A tyrosine on a helix is the most distinctive residue of this site on ribosomal protein eL30 from Nitrososphaerota. Its ring offers a surface for packing, and its hydroxyl can form hydrogen bonds. The binder is a nanobody with three variable loops, CDR1 to CDR3, numbered sequentially along the chain. All structures and binding outcomes here come from computer prediction, not from experiment.

Target: MNIRKELEVISRTGKVTLGFRQSYLSLLNGKSKLVLLAKNCPSNIEKRIYMASKMVGVPIIKTELSSNEIGYILGKPFRVSTLTVLDPGSSNILEEVAPEVE

Starting nanobody: DVQLVESGGGSVQAGGSLRLSCAASGKDADFQVMGWFRQAPGKEREGVAAGFMGAPTKYYADSVKGRFTVSLDNAENTVYLQMNSLKPEDTALYYCAAIRLVRGPLGDPKYYDYWGQGTQVTVSS

Modelled complex:
């Protein structure tokens, strides 16, 4: 599974929101398609995002990427522990976990 | 703290149908994904079908695609497997499995944290 490559595609062709607050609001506003977590996402944030994602029926994936790696891939000068995909663009992130996507 | 209980296994003749169900109960039995695995004697445990609770995304093994249908009831924390056009090679112990946070392919058993005891499905020719 190549989440790094898919995230690079999203950064160029898609739309994301970064950080806990924006991800949480995007989930509650019904704009989110998918949530990604850094492997080192703080557990309290992870739990809150999980509950919100389950409530609205949005898939959540815990990646093998550190928050520093995610920030780097997105071209940001800060760490990113949580991001929400609003538009996957040309990325096939969900196909990486479920090849027979409905 | 979490318990997965399968039901619906049994014996059937080739071409027949069975419906499996698996209910999750206990503290924190609020899973993102539930699914089915199977293991025949002398074979590795393999993914059969799985799905996201509350989202339309599903996984099916190629060997069951078009014959088996997975469905999920988010309110009851329950997953079902409708098995049609059963073949002798479908004979196996069928396991319910679940995970809260997806970390890899849904057909790979190493990414599932919770498992049932299994229910036997036997298909005679």
């Amino acid at each position: 599974m190549n989440i790094r490559k898919e995230l690079e595609v999203i950064s160029r062709t898609g739309k994301v929101t970064l950080g806990f607050r924006q991800s949480y609001l995007s989930l509650l506003n019904g704009k989110s398609k998918l949530v990604l977590l850094a492997k080192n996402c703080p557990s309290n944030i992870e739990k809150r995002i999980y509950m919100a994602s389950k409530m609205v029926g949005v898939p959540i994936i815990k990646t093998e990427l550190s928050s520093n790696e995610i920030g780097y891939i997105l071209g940001k000068p800060f760490r990113v522990s949580t991001l929400t995909v609003l538009d996957p663009g040309s990325s096939n992130i969900l196909e990486e976990v479920a090849p027979e996507v409905e | 703290d979490v318990q997965l209980v399968e039901s619906g296994g049994g014996s059937v003749q080739a071409g027949g149908s069975l419906r499996l169900s698996c209910a999750a109960s206990g503290k924190d039995a609020d899973f993102q994904v539930m699914g089915w695995f199977r293991q025949a004697p002398g074979k590795e445990r393999e993914g059969v079908a799985a799905g996201f609770m509350g989202a339309p995304t599903k996984y099916y093994a190629d060997s069951v695609k078009g014959r088996f249908t997975v469905s999920l009831d988010n309110a009851e924390n329950t997953v079902y497997l409708q098995m049609n056009s059963l073949k002798p090679e479908d004979t196996a112990l069928y396991y319910c499995a679940a995970i809260r946070l997806v970390r890899g392919p849904l057909g790979d058993p190493k990414y599932y944290d919770y498992w049932g005891q299994g229910t036997q499905v036997t298909v005679s020719s």

Initially, CDR1 meets that tyrosine, Tyr50, and the nearby target Lys54. CDR2 rests on the target's Pro59 and Glu102, while CDR3 reaches from Tyr50 across the Ile60 to Lys62 strand to Val97. Each variant mutates the working design, the best nanobody so far, and is compared with it.

## Variant 1: CDR3

Arg100 to Leu, Leu101 to Phe, Val102 to Pro and Pro105 to Ser together underperform in silico. Phe101 adds the target's Leu37 to its contacts, but Pro102 gives up packing on target Ile61 and Val97, and hydrogen bonds to target Tyr50 and Lys54 disappear. No single mutation can be blamed.

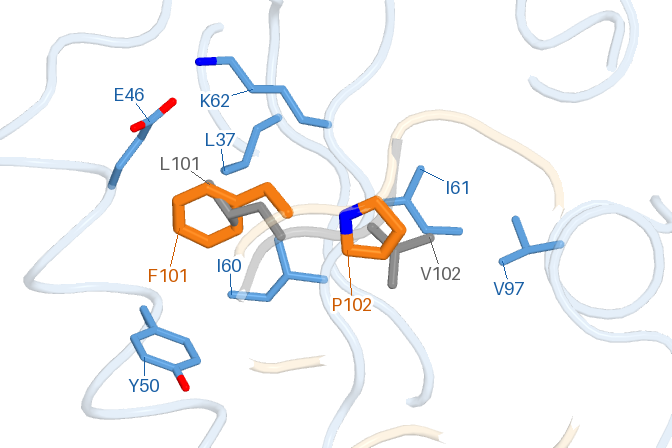
Leu101 to Phe and Val102 to Pro near target Tyr50, Ile61 and Lys62, with old side chains gray, new ones orange and target residues blue. Only one of the repeated predictions is pictured each time, with dashes for its possible hydrogen bonds; the text counts only contacts that most of the models share.

## Variant 2: position 53

Met53 to Leu in CDR2 is predicted to be beneficial and enters the working design. Methionine only grazes the target's Lys54, and leucine makes no stable contact, so the effect is probably indirect. Among gains and losses elsewhere, binder Asp30 and Arg100 form new hydrogen bonds to target Tyr50.

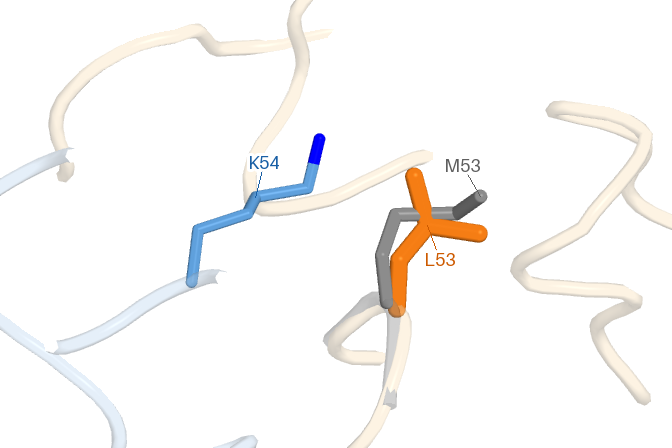
Met53 to Leu beside target Lys54.

## Variant 3: position 101

With Leu101 to Phe alone, the modelled interaction gets much weaker. The ring adds target Leu37 and Tyr50 to leucine's partners, Glu46, Ile60 and Lys62. However, binder Asp30 loses a hydrogen bond to Tyr50 and its salt bridge to target Lys54. In this setting, the extra bulk may unsettle CDR1.

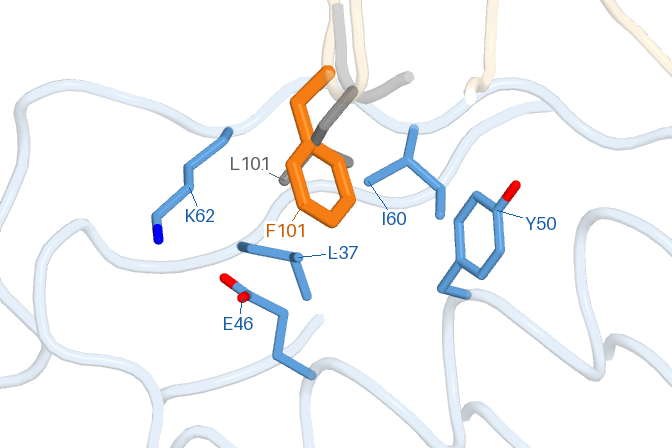
Leu101 to Phe among target Leu37, Tyr50 and Ile60.

## Variant 4: position 31

Phe31 to Lys in CDR1 underperforms badly in silico. Phenylalanine's backbone hydrogen-bonds to the target's Lys54, whereas the mutant cannot be placed reliably. Charge repulsion or loss of a loop-supporting ring could be responsible.

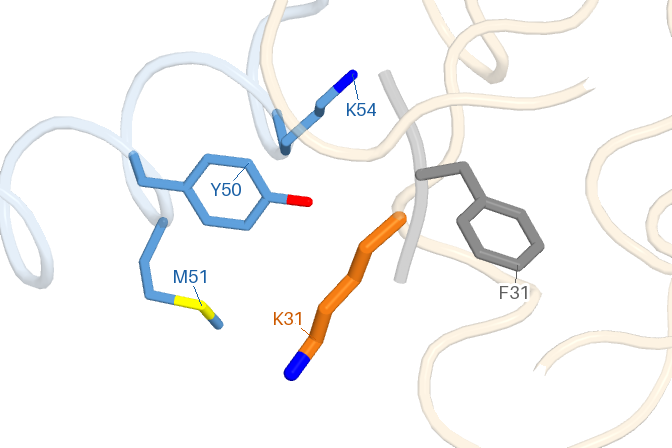
Phe31 to Lys near target Tyr50, Met51 and Lys54.

## Variant 5: position 100

Arg100 to Gln is predicted to be deleterious. Glutamine still lies against the target's Tyr50, but the backbone hydrogen bond to it goes, and binder Asp30 loses some of its hold on the same residue.

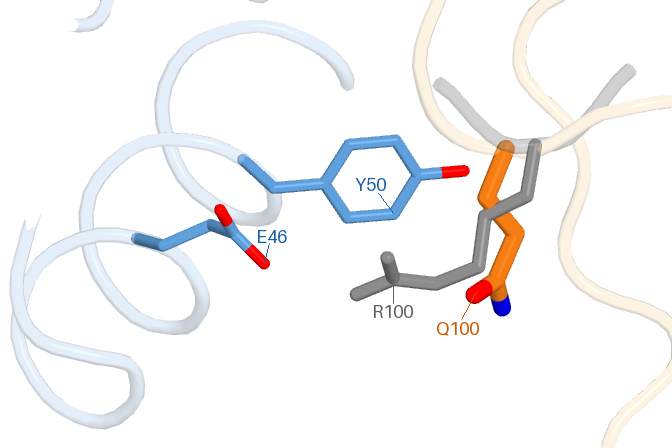
Arg100 to Gln near target Glu46 and Tyr50.

## Variant 6: position 100

Arg100 to Asn makes the modelled interaction far weaker. Shorter than glutamine, asparagine loses the backbone hydrogen bond and hardly reaches target Tyr50. This position seems to need enough nonpolar surface to cover the ring.

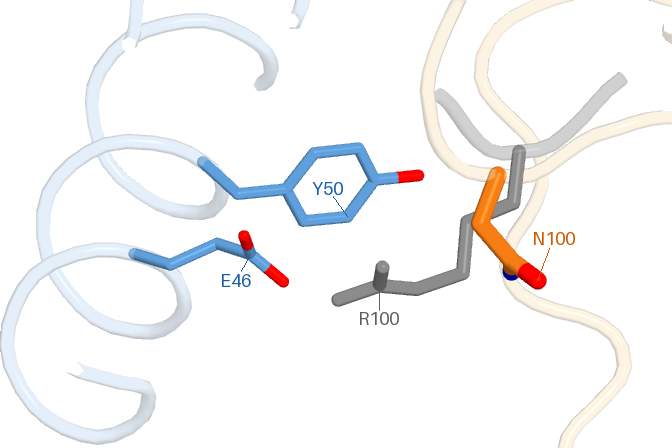
Arg100 to Asn near target Glu46 and Tyr50.

## Variant 7: position 104

Gly104 to Leu in CDR3 is predicted to be strongly deleterious. Glycine merely brushes the target, while leucine presses on its Met1 and Ile61. The nanobody shifts and loses contacts with target Tyr50 and Pro59, suggesting there is little room for a side chain here.

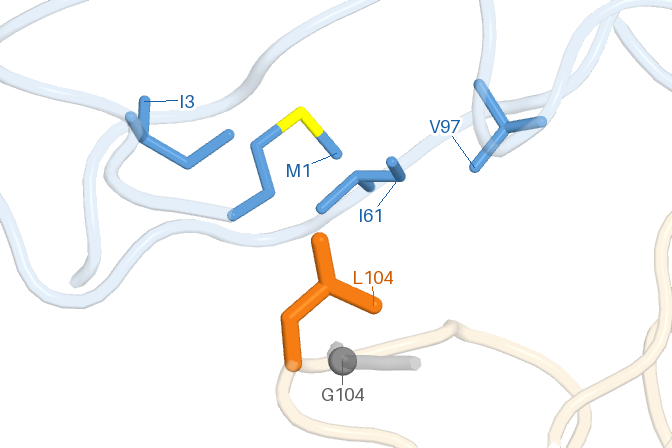
Gly104 to Leu near target Met1, Ile61 and Val97.

## Variant 8: position 102

Val102 to Leu underperforms by a wide margin in silico. The backbone hydrogen bond to target Lys62 survives, but packing on target Ile61 and Val97 does not. The longer side chain may fit poorly beside the strand.

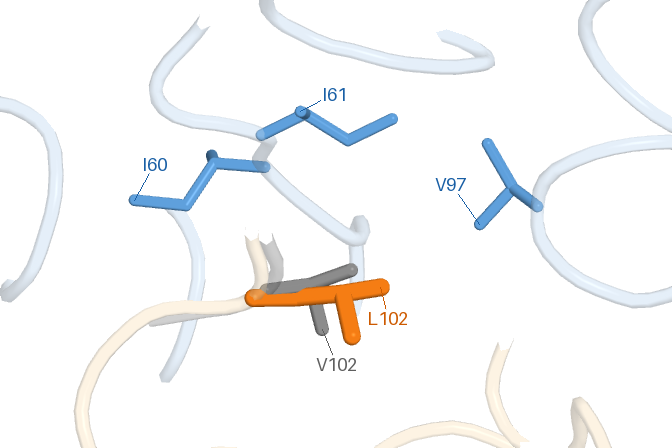
Val102 to Leu near target Ile60, Ile61 and Val97.

## Variant 9: positions 57 and 102

Thr57 to Arg with Val102 to Pro outperforms the working design in silico, and both are carried forward. Threonine scarcely reaches the target, but arginine packs on its Leu94 and hydrogen-bonds to the backbone of Leu94 and Ala98. Carbonyls near a helix end are natural partners for arginine.

Pro102 keeps the bond to target Lys62 while shedding the same packing as Leu102, so that loss alone cannot explain variant 8. The two mutations' shares of the gain are not separated.

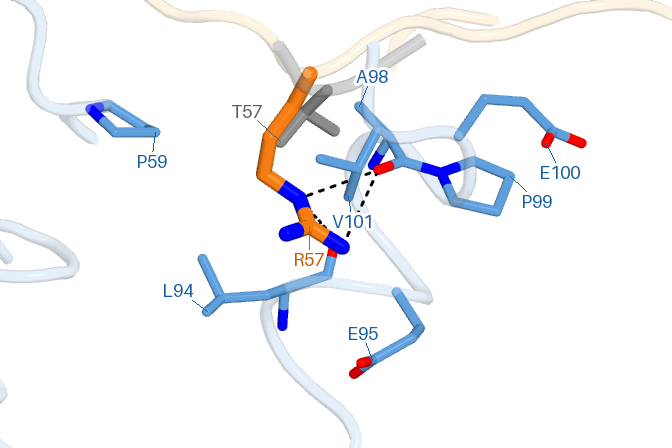
Thr57 to Arg near target Leu94, Glu95 and Ala98.

## Variant 10: positions 54 and 105

Gly54 to Phe plus Pro105 to Ser weakens the modelled interaction. The new CDR2 ring lies on the target's Lys54 and Gly57, while serine loses proline's packing on target Met1. Binder Phe31 and Gln32 also lose contacts with the Tyr50 helix.

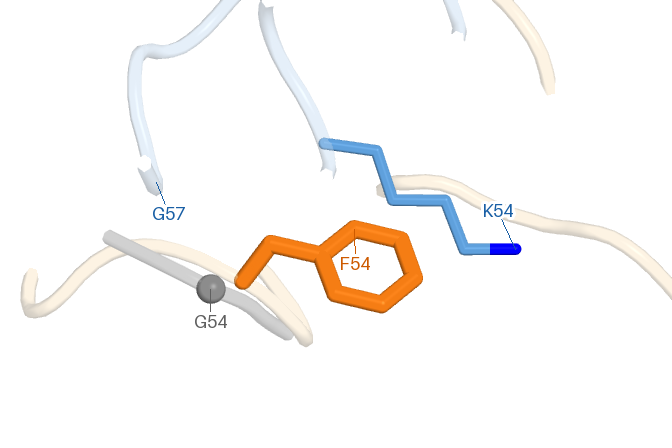
Gly54 to Phe beside target Lys54 and Gly57.

## Variant 11: position 54

Gly54 to Phe by itself also underperforms in silico. The same CDR1 contacts vanish, so they do not depend on the serine. The ring probably competes with CDR1 for space around target Lys54, which glycine leaves free.

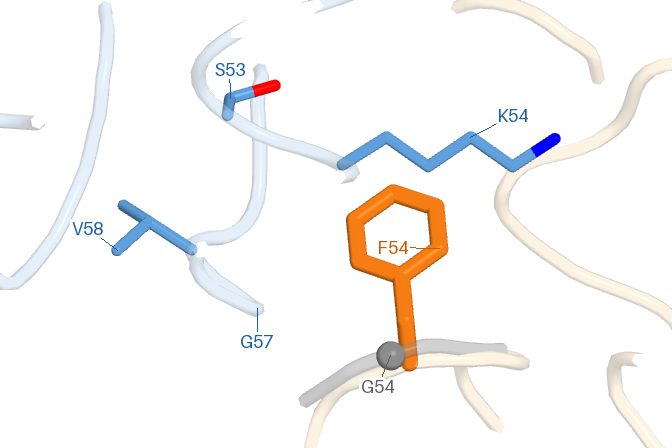
Gly54 to Phe near target Ser53, Lys54, Gly57 and Val58.

## Variant 12: position 55

Ala55 to Ile in CDR2 is predicted to be neutral and is not kept. Isoleucine adds target Val58 to alanine's partners, Gly57 and Pro59. Binder Gln32 loses contacts with target Tyr50 and Lys54, perhaps cancelling the gain.

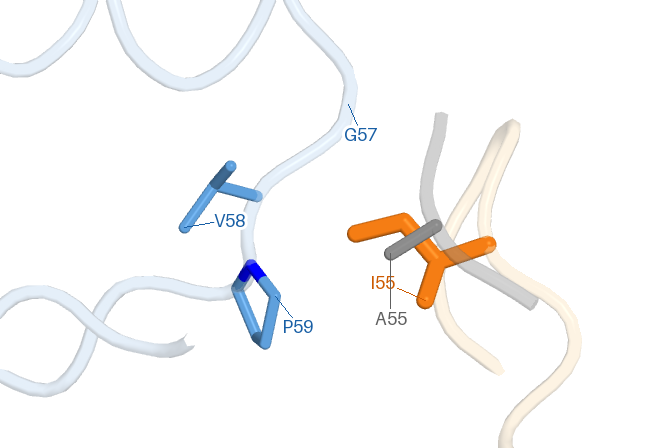
Ala55 to Ile against target Gly57, Val58 and Pro59.

## Variant 13: position 105

Pro105 to Ser alone is predicted to be severely deleterious, leaving no dependable binding orientation. Proline packs on target Met1 and may stiffen CDR3. The contacts do not explain why serine costs less alongside Phe54.

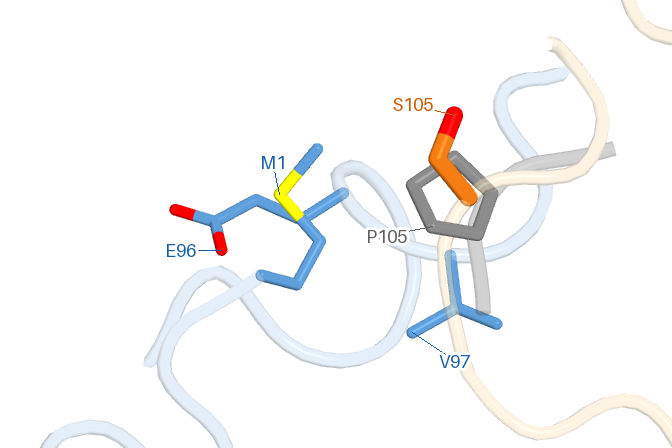
Pro105 to Ser near target Met1, Glu96 and Val97.

## Variant 14: positions 30 and 56

Asp30 to Asn with Pro56 to Leu leaves the modelled interaction about unchanged, and neither is adopted. Asparagine trades the salt bridge with target Lys54 for a hydrogen bond and packing, keeping only its backbone bond to Tyr50. Leucine retains the backbone bond to target Glu102 and adds packing there, which may compensate.

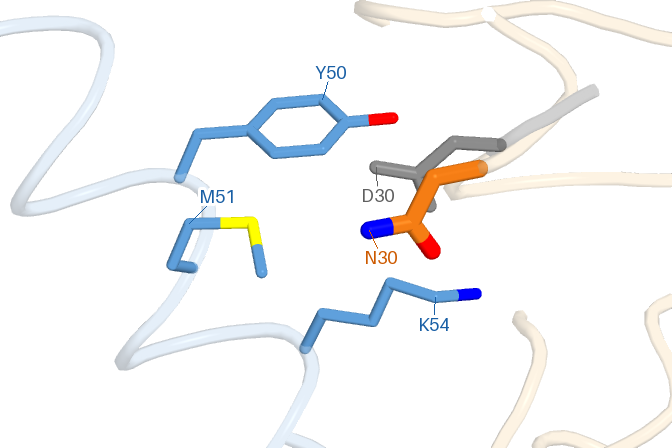
Asp30 to Asn near target Tyr50, Met51 and Lys54.

## Variant 15: positions 53 and 106

Leu53 to Gln with Leu106 to Val is predicted to be deleterious. Valine preserves leucine's contacts with target Val97 and Ala98. Glutamine now leans on target Lys54, and CDR1 loses hydrogen bonds to that helix. This resembles the crowding suspected for Phe54, though neither mutation is tested alone.

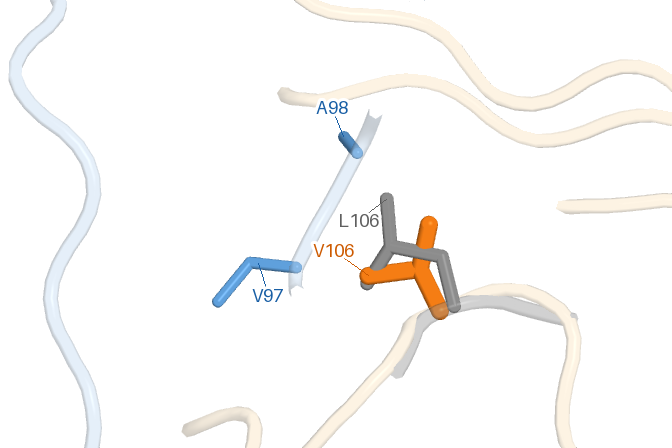
Leu106 to Val beside target Val97 and Ala98.

## Variant 16: position 57

Arg57 to Lys underperforms dramatically in silico, and the complex can no longer be modelled with confidence. Lysine keeps the charge but lacks the broad guanidinium group, which is probably needed to bridge the backbone of target Leu94 and Ala98.

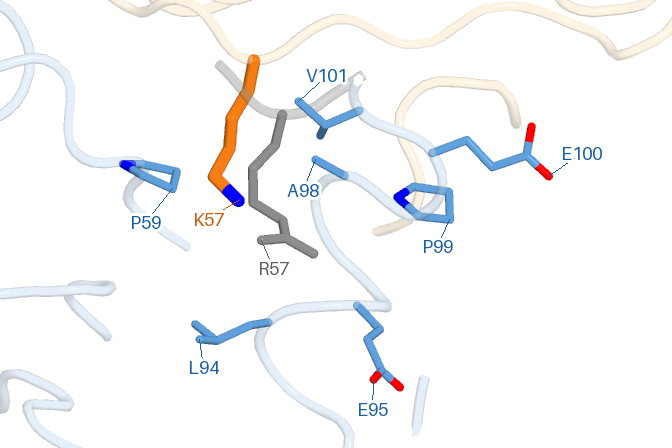
Arg57 to Lys near target Leu94, Glu95 and Ala98.

## Variant 17: positions 55 and 99 to 101

With Ala55 to Ile, Ile99 to Val, Arg100 to Leu and Leu101 to Phe, the modelled interaction gets stronger, and all four join the working design. Ile55 adds target Val58, and position 99 still makes no lasting contact. Leu100 covers target Tyr50 without the backbone hydrogen bond, and Phe101 touches the same residues as the leucine it replaces.

Earlier, Ile55 alone is predicted to be neutral and Phe101 alone strongly deleterious. Their value appears to depend on context, and the contacts do not single out a cause.

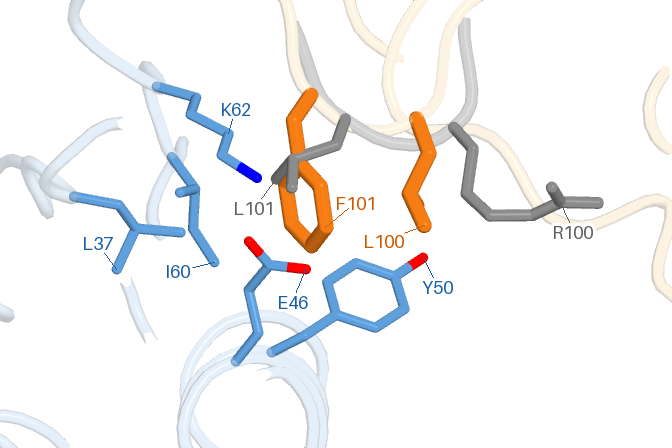
Leu101 to Phe and Arg100 to Leu near target Leu37, Tyr50 and Ile60.

## Variant 18: positions 55, 56, 101 and 103

Ile55 to Leu, Pro56 to Tyr, Phe101 to Tyr and Arg103 to Asp are together predicted to be highly deleterious. No trustworthy complex emerges to show what becomes of their contacts, including those with target Pro59, Glu102 and Lys62. Placing a hydroxyl near target Leu37 and Ile60 is one possible cost.

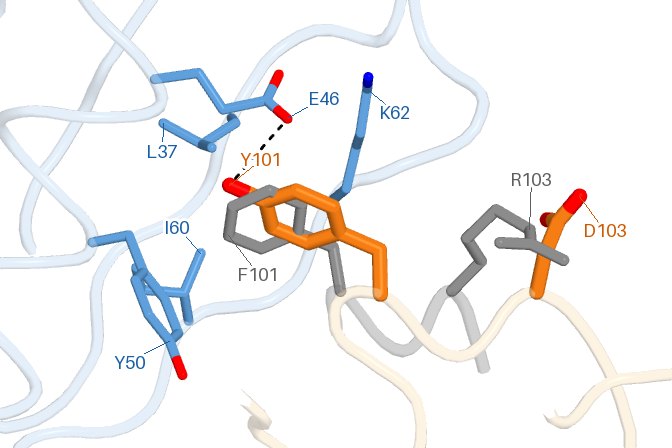
Phe101 to Tyr and Arg103 to Asp near target Glu46, Ile60 and Lys62.

## Variant 19: positions 52, 57, 101 and 106

Phe52 to Leu, Arg57 to Lys, Phe101 to Arg and Leu106 to Met greatly weaken the modelled interaction, leaving the placement uncertain. Phe52 and Leu106 normally cover target Val97 and Ala98, and Arg101 brings charge to a partly nonpolar patch. Lys57 might suffice to explain the result, given variant 16.

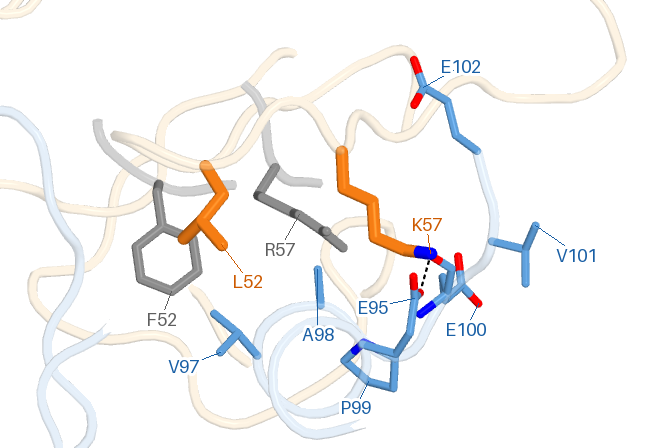
Arg57 to Lys and Phe52 to Leu near target Glu95, Val97 and Ala98.

## What the target asks for

The best design is variant 17, which far outperforms the starting nanobody in silico and has a confidently predicted interface.

Final nanobody: DVQLVESGGGSVQAGGSLRLSCAASGKDADFQVMGWFRQAPGKEREGVAAGFLGIPRKYYADSVKGRFTVSLDNAENTVYLQMNSLKPEDTALYYCAAVLFPRGPLGDPKYYDYWGQGTQVTVSS

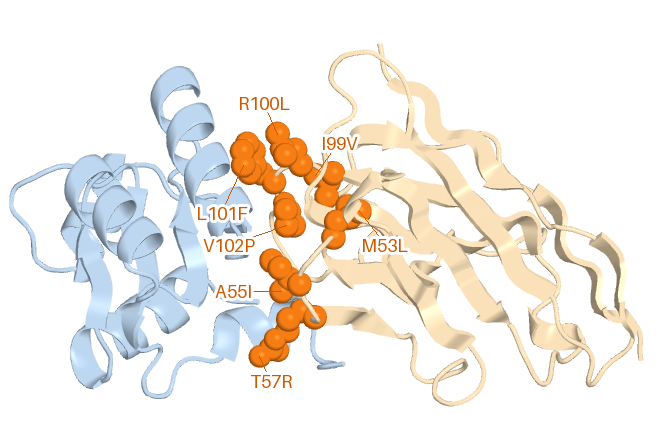
The final complex, with the target pale blue, the binder pale orange and side chains that differ from the start as orange spheres.

Around the target's Tyr50, the predictions favor a side chain at binder position 100 with enough nonpolar surface to cover the ring, and a hydrophobic residue at 101 that reaches Ile60. Phenylalanine suits 101 only in combination with other changes. Binder Asp30 pairs with target Lys54, although a variant carrying asparagine is tolerated.

Along the target's strand, binder position 102 supplies a backbone bond to Lys62, with compact valine or proline preferred over leucine. Near the target's C-terminus, the predictions favor arginine at binder position 57. Binder Phe52, Ile55 and Leu106 provide nonpolar cover from target Pro59 to Ala98, while Lys58 and Lys65 pair with target Glu102 and Glu100.

The models also favor keeping the binder's Phe31, Gly54, Gly104 and Pro105. They disfavor lysine at 57, short polar residues at 100, and added bulk that wins a local contact while loosening CDR1's hold on the Tyr50 helix.